# Redesigning a nanobody against a bacterial 4VR domain protein

The target was a bacterial 4-vinyl reductase (4VR) domain-containing protein.

Target sequence: MQLVLDHKFDQKTGRHFINDTQIVFHCHHFTTLYTQLAIDAGKTALLANVAEENFLKILTDYYKQHGIESLDDKIEIACQYYSAIGLGTLEVCFIGKYSGEVKSANSHIEMGWIKKWSKYDKSVNYIGCGYVAAMFSAIFDNPLNSFHVEETKSIVKGDEYTMFKVVKN

Starting nanobody, numbered sequentially along the chain: QVQLQESGGGLVQAGGSLRLSCAASAADVRDLIMGWYRQAPGKERAAAAAAFGQKRTSAADSVKGRFTISRDNAKNTVYLQMNSLKPEDTAVYYCAADHLNTDDGQYWGQGTQVTVSS

The two are predicted to dock like this:
């Protein structure tokens, strides 16, 4: 299944839309900056939750608008959208209604972190955790905060790839 | 409701192969997310391989390239082909399923022992 990205620019208001969601283009530094600021402020749980809420709405609306019903198509669209917005790549290693594992071999946020701050002794991809939680909730039609997601491997900590472990709350 | 019957476990020499089977009843495997999990002595249960959707399969990194999960819809059965077995693969292997259309929790088989001798 191929992701549809319908981009519109309303010249009168100066607004960009992707699939009817208003967006603001920014450089890749902003996702690393959001992550850094959340860590410095002690608000990483908030960052993950805000990301989850946003992406749950986006994926749920997309599935409804395009009649995406099969598990295969939902997975494919969720992985393609993550890449299309520049966050990196996702590969679903396992997805079930109660648990899962999702791999990221290419992660923009984590590579940006390494470039700016070098390696770190903790995982930093809270936006990615929020996205993966949203993905599971959208695929299985669960509400916000249905899944706990943590990184069990992290590129920032020196691992070869990032791994998200998912468990239903 | 859904019942899972595992078979094919046993003792094998390192470098050998085994094929595990998991036959499902009271549900069509096409409506199931099915996986193989394993639990080594003193370790937590961990995913080994999964079959989900019509054609998607995956395997944990520790067994990738050695273990292959497959599904036979006509026999309502999922297989785990385990090649190039290592002593570290010694574990109880469980078949598990999530039914896409119910919220009854996960369904589990009884488990089958795989022992890989050096």
């Amino acid at each position: 299944m191929q992701l549809v990205l319908d981009h519109k620019f309303d010249q009168k208001t100066g607004r960009h839309f992707i699939n009817d969601t208003q967006i603001v283009f920014h450089c890749h530094h902003f996702t690393t900056l959001y992550t850094q600021l959340a860590i410095d402020a002690g608000k990483t749980a908030l960052l993950a939750n805000v990301a989850e809420e946003n992406f749950l709405k986006i994926l749920t609306d997309y599935y409804k608008q395009h009649g995406i019903e099969s598990l295969d198509d939902k997975i494919e669209i969720a992985c393609q959208y993550y890449s299309a917005i520049g966050l990196g790549t996702l590969e679903v290693c396992f997805i079930g209604k109660y648990s899962g594992e999702v791999k990221s071999a290419n992660s923009h946020i984590e590579m940006g972190w390494i470039k700016k701050w070098s390696k770190y002794d903790k995982s930093v991809n809270y936006i990615g955790c929020g996205y993966v939680a949203a993905m599971f909730s959208a695929i299985f039609d669960n509400p916000l905060n249905s899944f706990h997601v943590e990184e069990t491997k992290s590129i920032v900590k020196g691992d070869e790839y990032t791994m998200f472990k998912v468990v239903k709350n | 409701q859904v019942q899972l019957q595992e078979s094919g476990g046993g003792l094998v020499q390192a470098g050998g192969s085994l094929r595990l089977s998991c036959a499902a009843s009271a549900a069509d495997v096409r409506d199931l997310i099915m996986g193989w999990y394993r639990q080594a002595p003193g370790k937590e249960r961990a995913a080994a391989a999964a079959a989900f959707g019509q054609k998607r399969t995956s395997a944990a990194d520790s067994v990738k390239g050695r273990f292959t999960i497959s599904r036979d819809n006509a026999k309502n059965t999922v297989y785990l082909q385990m090649n190039s077995l290592k002593p570290e693969d010694t574990a109880v292997y469980y078949c598990a399923a999530d039914h896409l259309n119910t919220d009854d929790g996960q369904y589990w088989g009884q488990g089958t022992q795989v022992t890989v001798s050096s």

All structures and effects described here were predicted by computer, and none was measured.

## p.Asp103Ser

Predicted affinity decreased sharply with p.Asp103Ser. In the starting design, which served as the first template, Asp103 in CDR3 formed a salt bridge with the target's Lys97. Serine is uncharged, and losing that pairing was a plausible cause, although the variant gave no reliable pose to inspect.

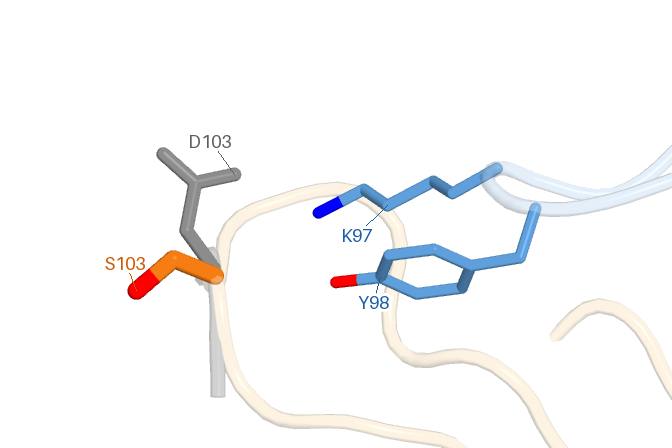
The p.Asp103Ser site beside target Lys97 and Tyr98, with the old side chain gray, the new one orange and target residues blue. In every panel, a dashed line is a polar contact in that particular model; the discussion ignores those that don't recur across predictions.

## p.Ser58Val

The modelled interaction was essentially unchanged by p.Ser58Val. Ser58 in CDR2 had rested against the target's Cys93 and hydrogen-bonded to its backbone. Valine kept only the packing, while the binder's Asp61 gained a salt bridge to target Lys103. Gains and losses may have cancelled, and the template kept serine.

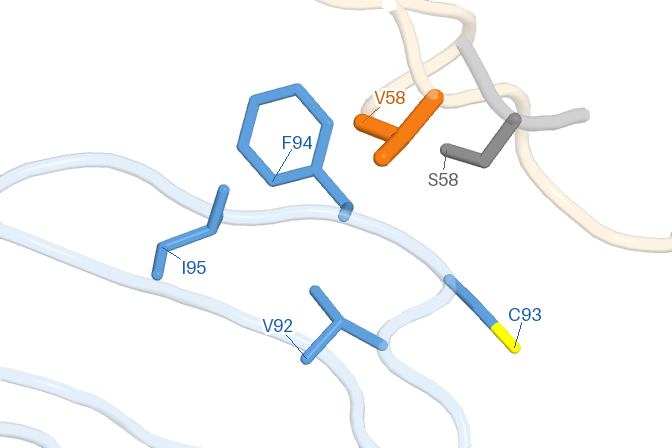
The p.Ser58Val replacement with target Val92, Cys93, Phe94 and Ile95.

## p.Gly105Asn

This design, p.Gly105Asn, ranked far worse. The backbone of CDR3's Gly105 had hydrogen-bonded to target Tyr98. Glycine fits tight spaces and adopts unusual backbone angles, so adding a side chain may have disturbed the loop. No dependable complex was predicted to test that idea.

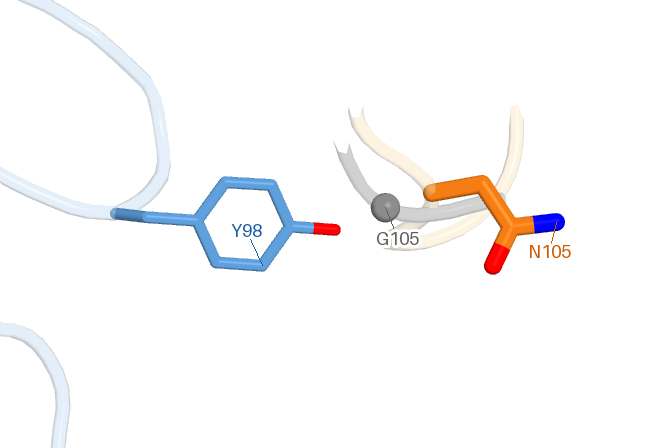
The p.Gly105Asn replacement next to target Tyr98.

## p.His99Trp

With p.His99Trp, the modelled interaction became much weaker. His99 in CDR3 had bonded to target Lys97 through its backbone, so the old contacts did not explain the loss, and the new pose was too uncertain to read. The bulky indole may have reshaped the loop.

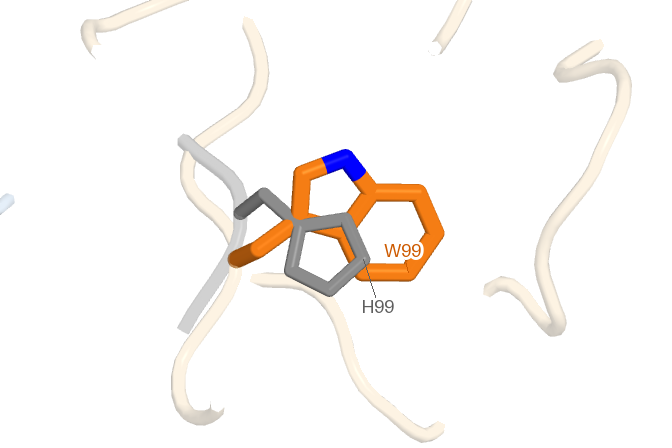
The p.His99Trp replacement, with no target residue near enough to be drawn.

## p.Arg56Leu + p.Ser58Leu + p.Gly105Tyr

Combining p.Arg56Leu + p.Ser58Leu + p.Gly105Tyr caused a large decrease in predicted affinity and left no trustworthy pose. Arg56 in CDR2 had lain against target Asp72 and Ile75, forming a salt bridge and a hydrogen bond with the aspartate. Leucine could supply neither side-chain interaction, nor Ser58's bond to target Cys93. Gly105 was also lost again, but the blame could not be divided.

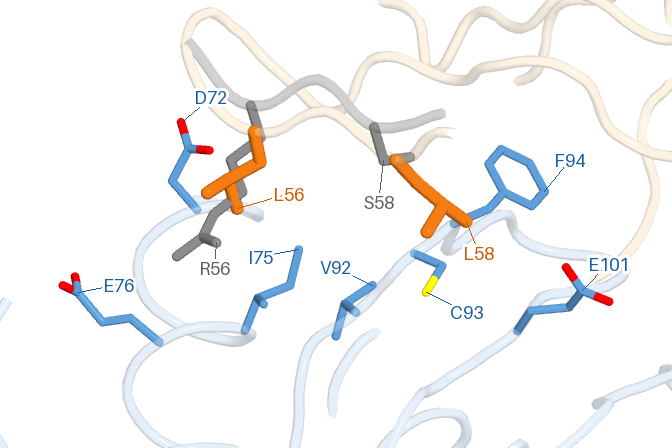
The p.Arg56Leu and p.Ser58Leu replacements laid onto the earlier design's pose, near target Asp72, Ile75, Cys93 and Phe94.

## p.Phe52Ile

Predicted affinity increased with p.Phe52Ile. In CDR2, the phenylalanine had packed against target Ile75, Val92 and Ile95, whereas isoleucine touched Leu71 and Ile95. The binder's Lys55 now leaned on target Asp72 and bonded to it through its backbone, although Arg56 lost its salt bridge there. The smaller side chain apparently let the loop settle differently. This design became the template.

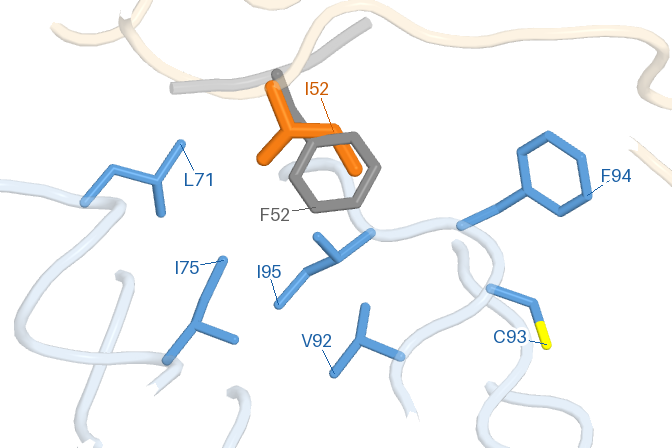
The p.Phe52Ile replacement among target Leu71, Ile75, Val92 and Ile95.

## p.Gln54Glu

The p.Gln54Glu design ranked far below the template. Both residues at this CDR2 position made a backbone hydrogen bond to target Asp72, but glutamate brought a negative charge close to that acid. Repulsion was the likely explanation. The binder's Lys55 stopped packing on Asp72, and the return of Arg56's salt bridge did not compensate.

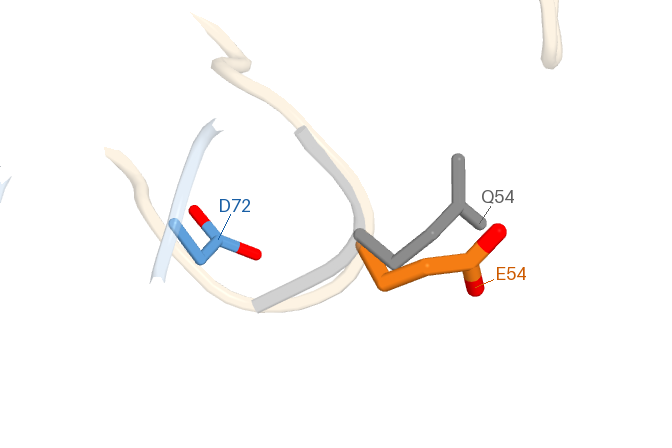
The p.Gln54Glu replacement beside target Asp72.

## p.Ile52Thr + p.Ser58Thr + p.Asn101Asp

The modelled interaction grew stronger with p.Ile52Thr + p.Ser58Thr + p.Asn101Asp. Thr52 kept the contact with target Leu71, gave up Ile95 and added a hydrogen bond to Asp72, which isoleucine's side chain could not make. Thr58 traded serine's bond to the target's Cys93 backbone for broader packing along Val92, Cys93 and Phe94. In CDR3, Asn101 had only grazed target Lys97, and Asp101 made no consistent contact.

Framework Tyr37 also came to rest on target Phe94. No replacement could be credited alone, and all three entered the template.

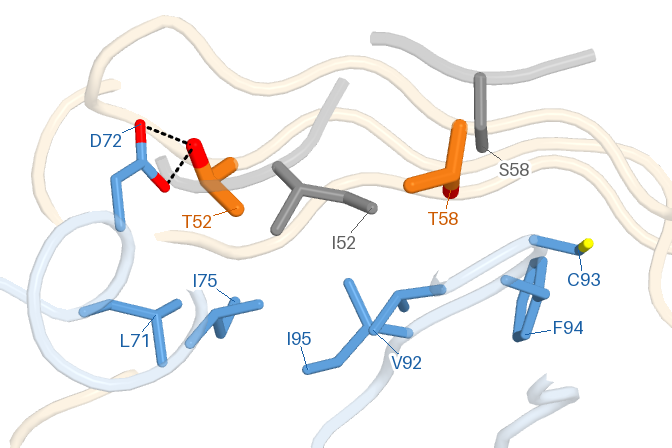
The p.Ile52Thr and p.Ser58Thr replacements with target Leu71, Asp72 and the stretch from Val92 to Ile95.

## p.Thr52Phe

Restoring the original residue through p.Thr52Phe decreased predicted affinity greatly. The ring returned to target Ile75, Val92 and Ile95, at the expense of threonine's Leu71 contact and Asp72 hydrogen bond. The binder's Tyr37 also left target Phe94. Filling this hydrophobic patch with a large group seemed to cost better contacts elsewhere.

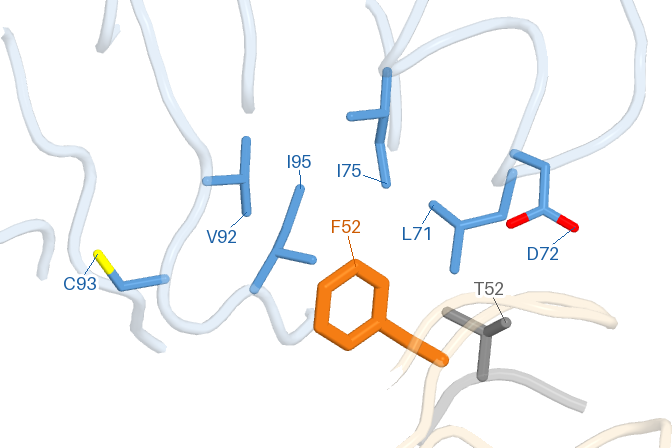
The p.Thr52Phe replacement with target Leu71, Asp72, Ile75, Val92 and Ile95.

## p.His99Asp

The design carrying p.His99Asp ranked better and became the template. Aspartate preserved the backbone hydrogen bond to target Lys97, and the neighbouring Leu100 gained packing against target Phe140. No salt bridge appeared at position 99, so the benefit was probably indirect. Taken with the tryptophan result, this suggested that a small side chain helped position CDR3.

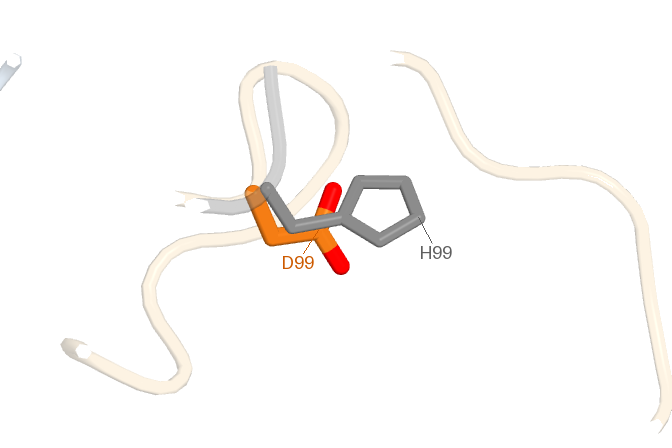
The p.His99Asp replacement, with no target residue within drawing range.

## p.Leu100Phe

A much weaker modelled interaction followed p.Leu100Phe. Leu100 in CDR3 had nestled against target Leu71 and Phe140. Phenylalanine is also hydrophobic, but its larger, rigid ring may not have fitted. The prediction could not place this binder with confidence.

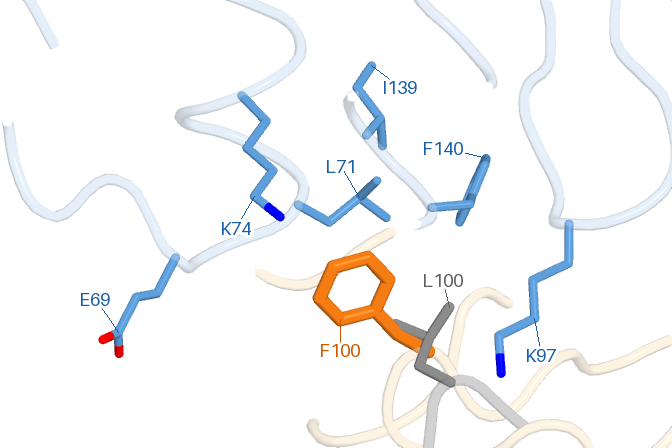
The p.Leu100Phe replacement near target Leu71, Lys97, Ile139 and Phe140.

## p.Leu100Ala

Predicted affinity also decreased steeply with p.Leu100Ala, again without a credible pose. A methyl group was presumably too short to reach target Leu71 and Phe140. Together, the two replacements suggested that this site needed leucine's size and shape as well as its hydrophobicity.

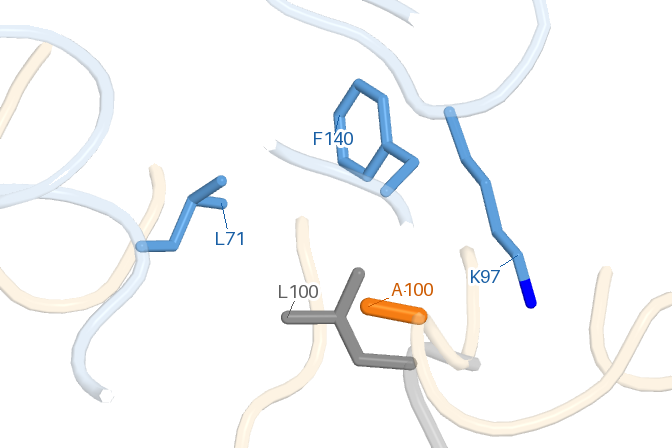
The p.Leu100Ala replacement laid onto the earlier design's pose, with target Leu71, Lys97 and Phe140.

## p.Ile33Val + p.Ala50Tyr + p.Gln54Thr

The combination p.Ile33Val + p.Ala50Tyr + p.Gln54Thr ranked far worse. Ile33 in CDR1 had packed against target Leu71, Gly96 and Phe140, while the shorter valine only brushed the surface. In CDR2, Tyr50 extended alanine's contact with target Phe94 to Ile95 and Gly96. Thr54 still bonded to target Asp72, but lacked glutamine's packing on Ser70 and its bond to the Leu71 backbone.

The binder also lost the Tyr37 contact with target Phe94 and the Thr52 bond to Asp72. Any of the replacements could have contributed.

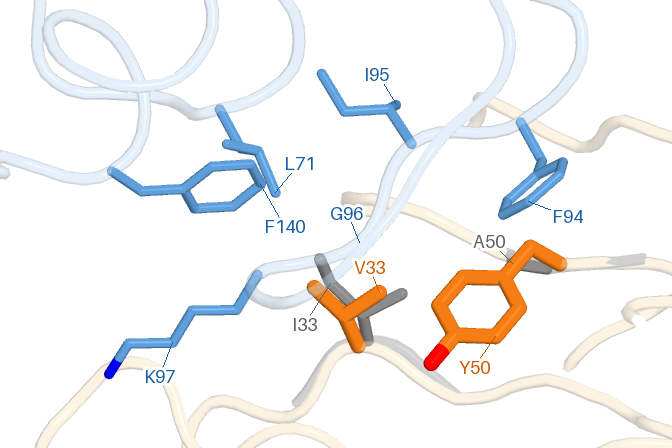
The p.Ile33Val and p.Ala50Tyr replacements with target Leu71, Phe94, Ile95, Gly96 and Phe140.

## p.Thr52Met

With p.Thr52Met, the modelled interaction weakened substantially. Methionine reached target Phe94 and Ile95, abandoning threonine's contacts with Leu71 and Asp72. Framework Tyr37 and Ala47 both lost touch with target Phe94. As with phenylalanine, a bigger side chain appeared to shift the binder unfavourably.

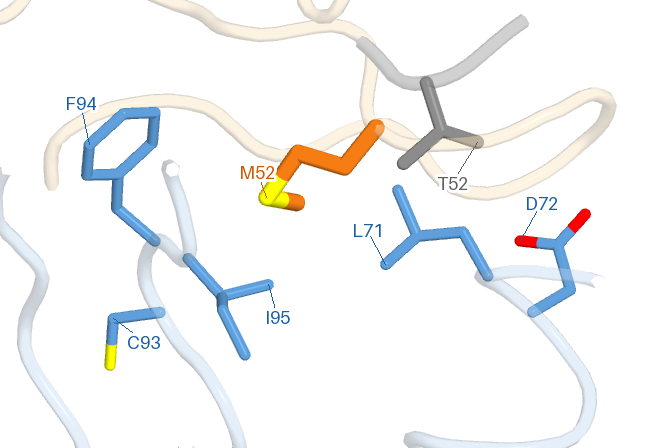
The p.Thr52Met replacement with target Leu71, Asp72, Phe94 and Ile95.

## p.Asp98Glu

Despite conserving charge, p.Asp98Glu produced a large decrease in predicted affinity. Like Asp98 in CDR3, glutamate bonded to the backbone of target Lys97 and packed against Lys97 and Tyr98. It additionally touched target Gly96, which the binder's Ile33 no longer did. The extra length may have crowded that spot, though these modest changes did not fully explain the drop.

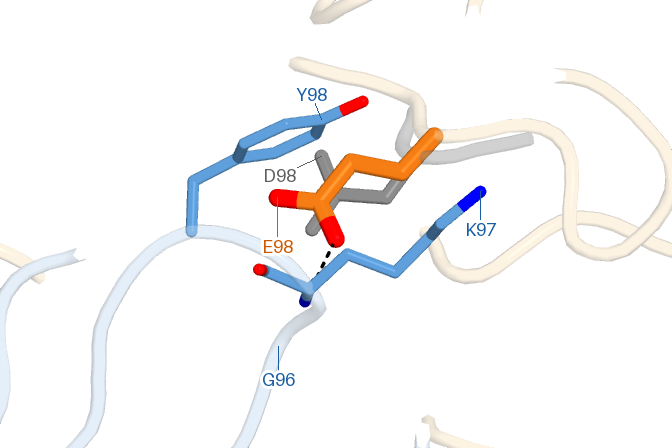
The p.Asp98Glu replacement with target Gly96, Lys97 and Tyr98.

## The final design and what the target wants

The best design carried p.Phe52Thr + p.Ser58Thr + p.His99Asp + p.Asn101Asp. It ranked far better than the start, with a confidently predicted interface.

Final sequence: QVQLQESGGGLVQAGGSLRLSCAASAADVRDLIMGWYRQAPGKERAAAAAATGQKRTTAADSVKGRFTISRDNAKNTVYLQMNSLKPEDTAVYYCAADDLDTDDGQYWGQGTQVTVSS

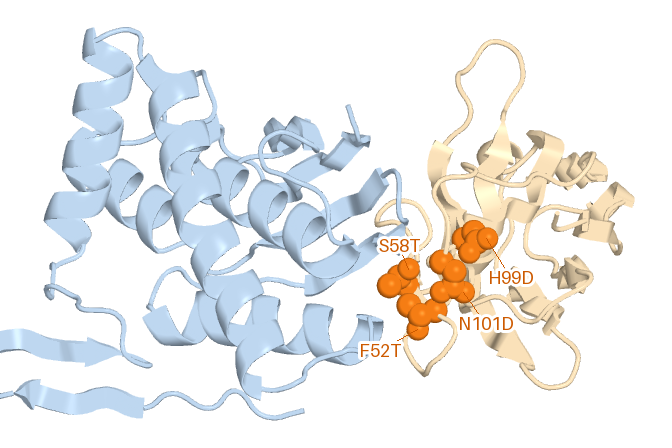
The whole final complex, with the target pale blue, the binder pale orange and side chains that differ from the start as orange spheres.

Around the target's Leu71 and Asp72, the predictions favoured a compact residue at binder position 52, with threonine offering both packing and a hydrogen bond, and neutral glutamine at 54. Along the target's strand from Val92 to Ile95, the best model used Thr58 and backbone bonds from Ala59 and Ala60, while Tyr37, Ala47 and Ala50 covered target Phe94. Framework Asp61 and Lys64 paired with target Lys153 and Glu91, although neither was varied.

At the target's Lys97 and Tyr98, the predictions favoured short acidic side chains at binder positions 98, 99 and 103, and glycine at 105. The hydrophobic patch of target Leu71 and Phe140 was best served by leucine at 100, with Ile33 alongside. The changes to avoid, according to the models, were bulk at 52 or 99, negative charge at 54, a longer acid at 98, loss of charge at 103, a side chain at 105, and resizing Leu100.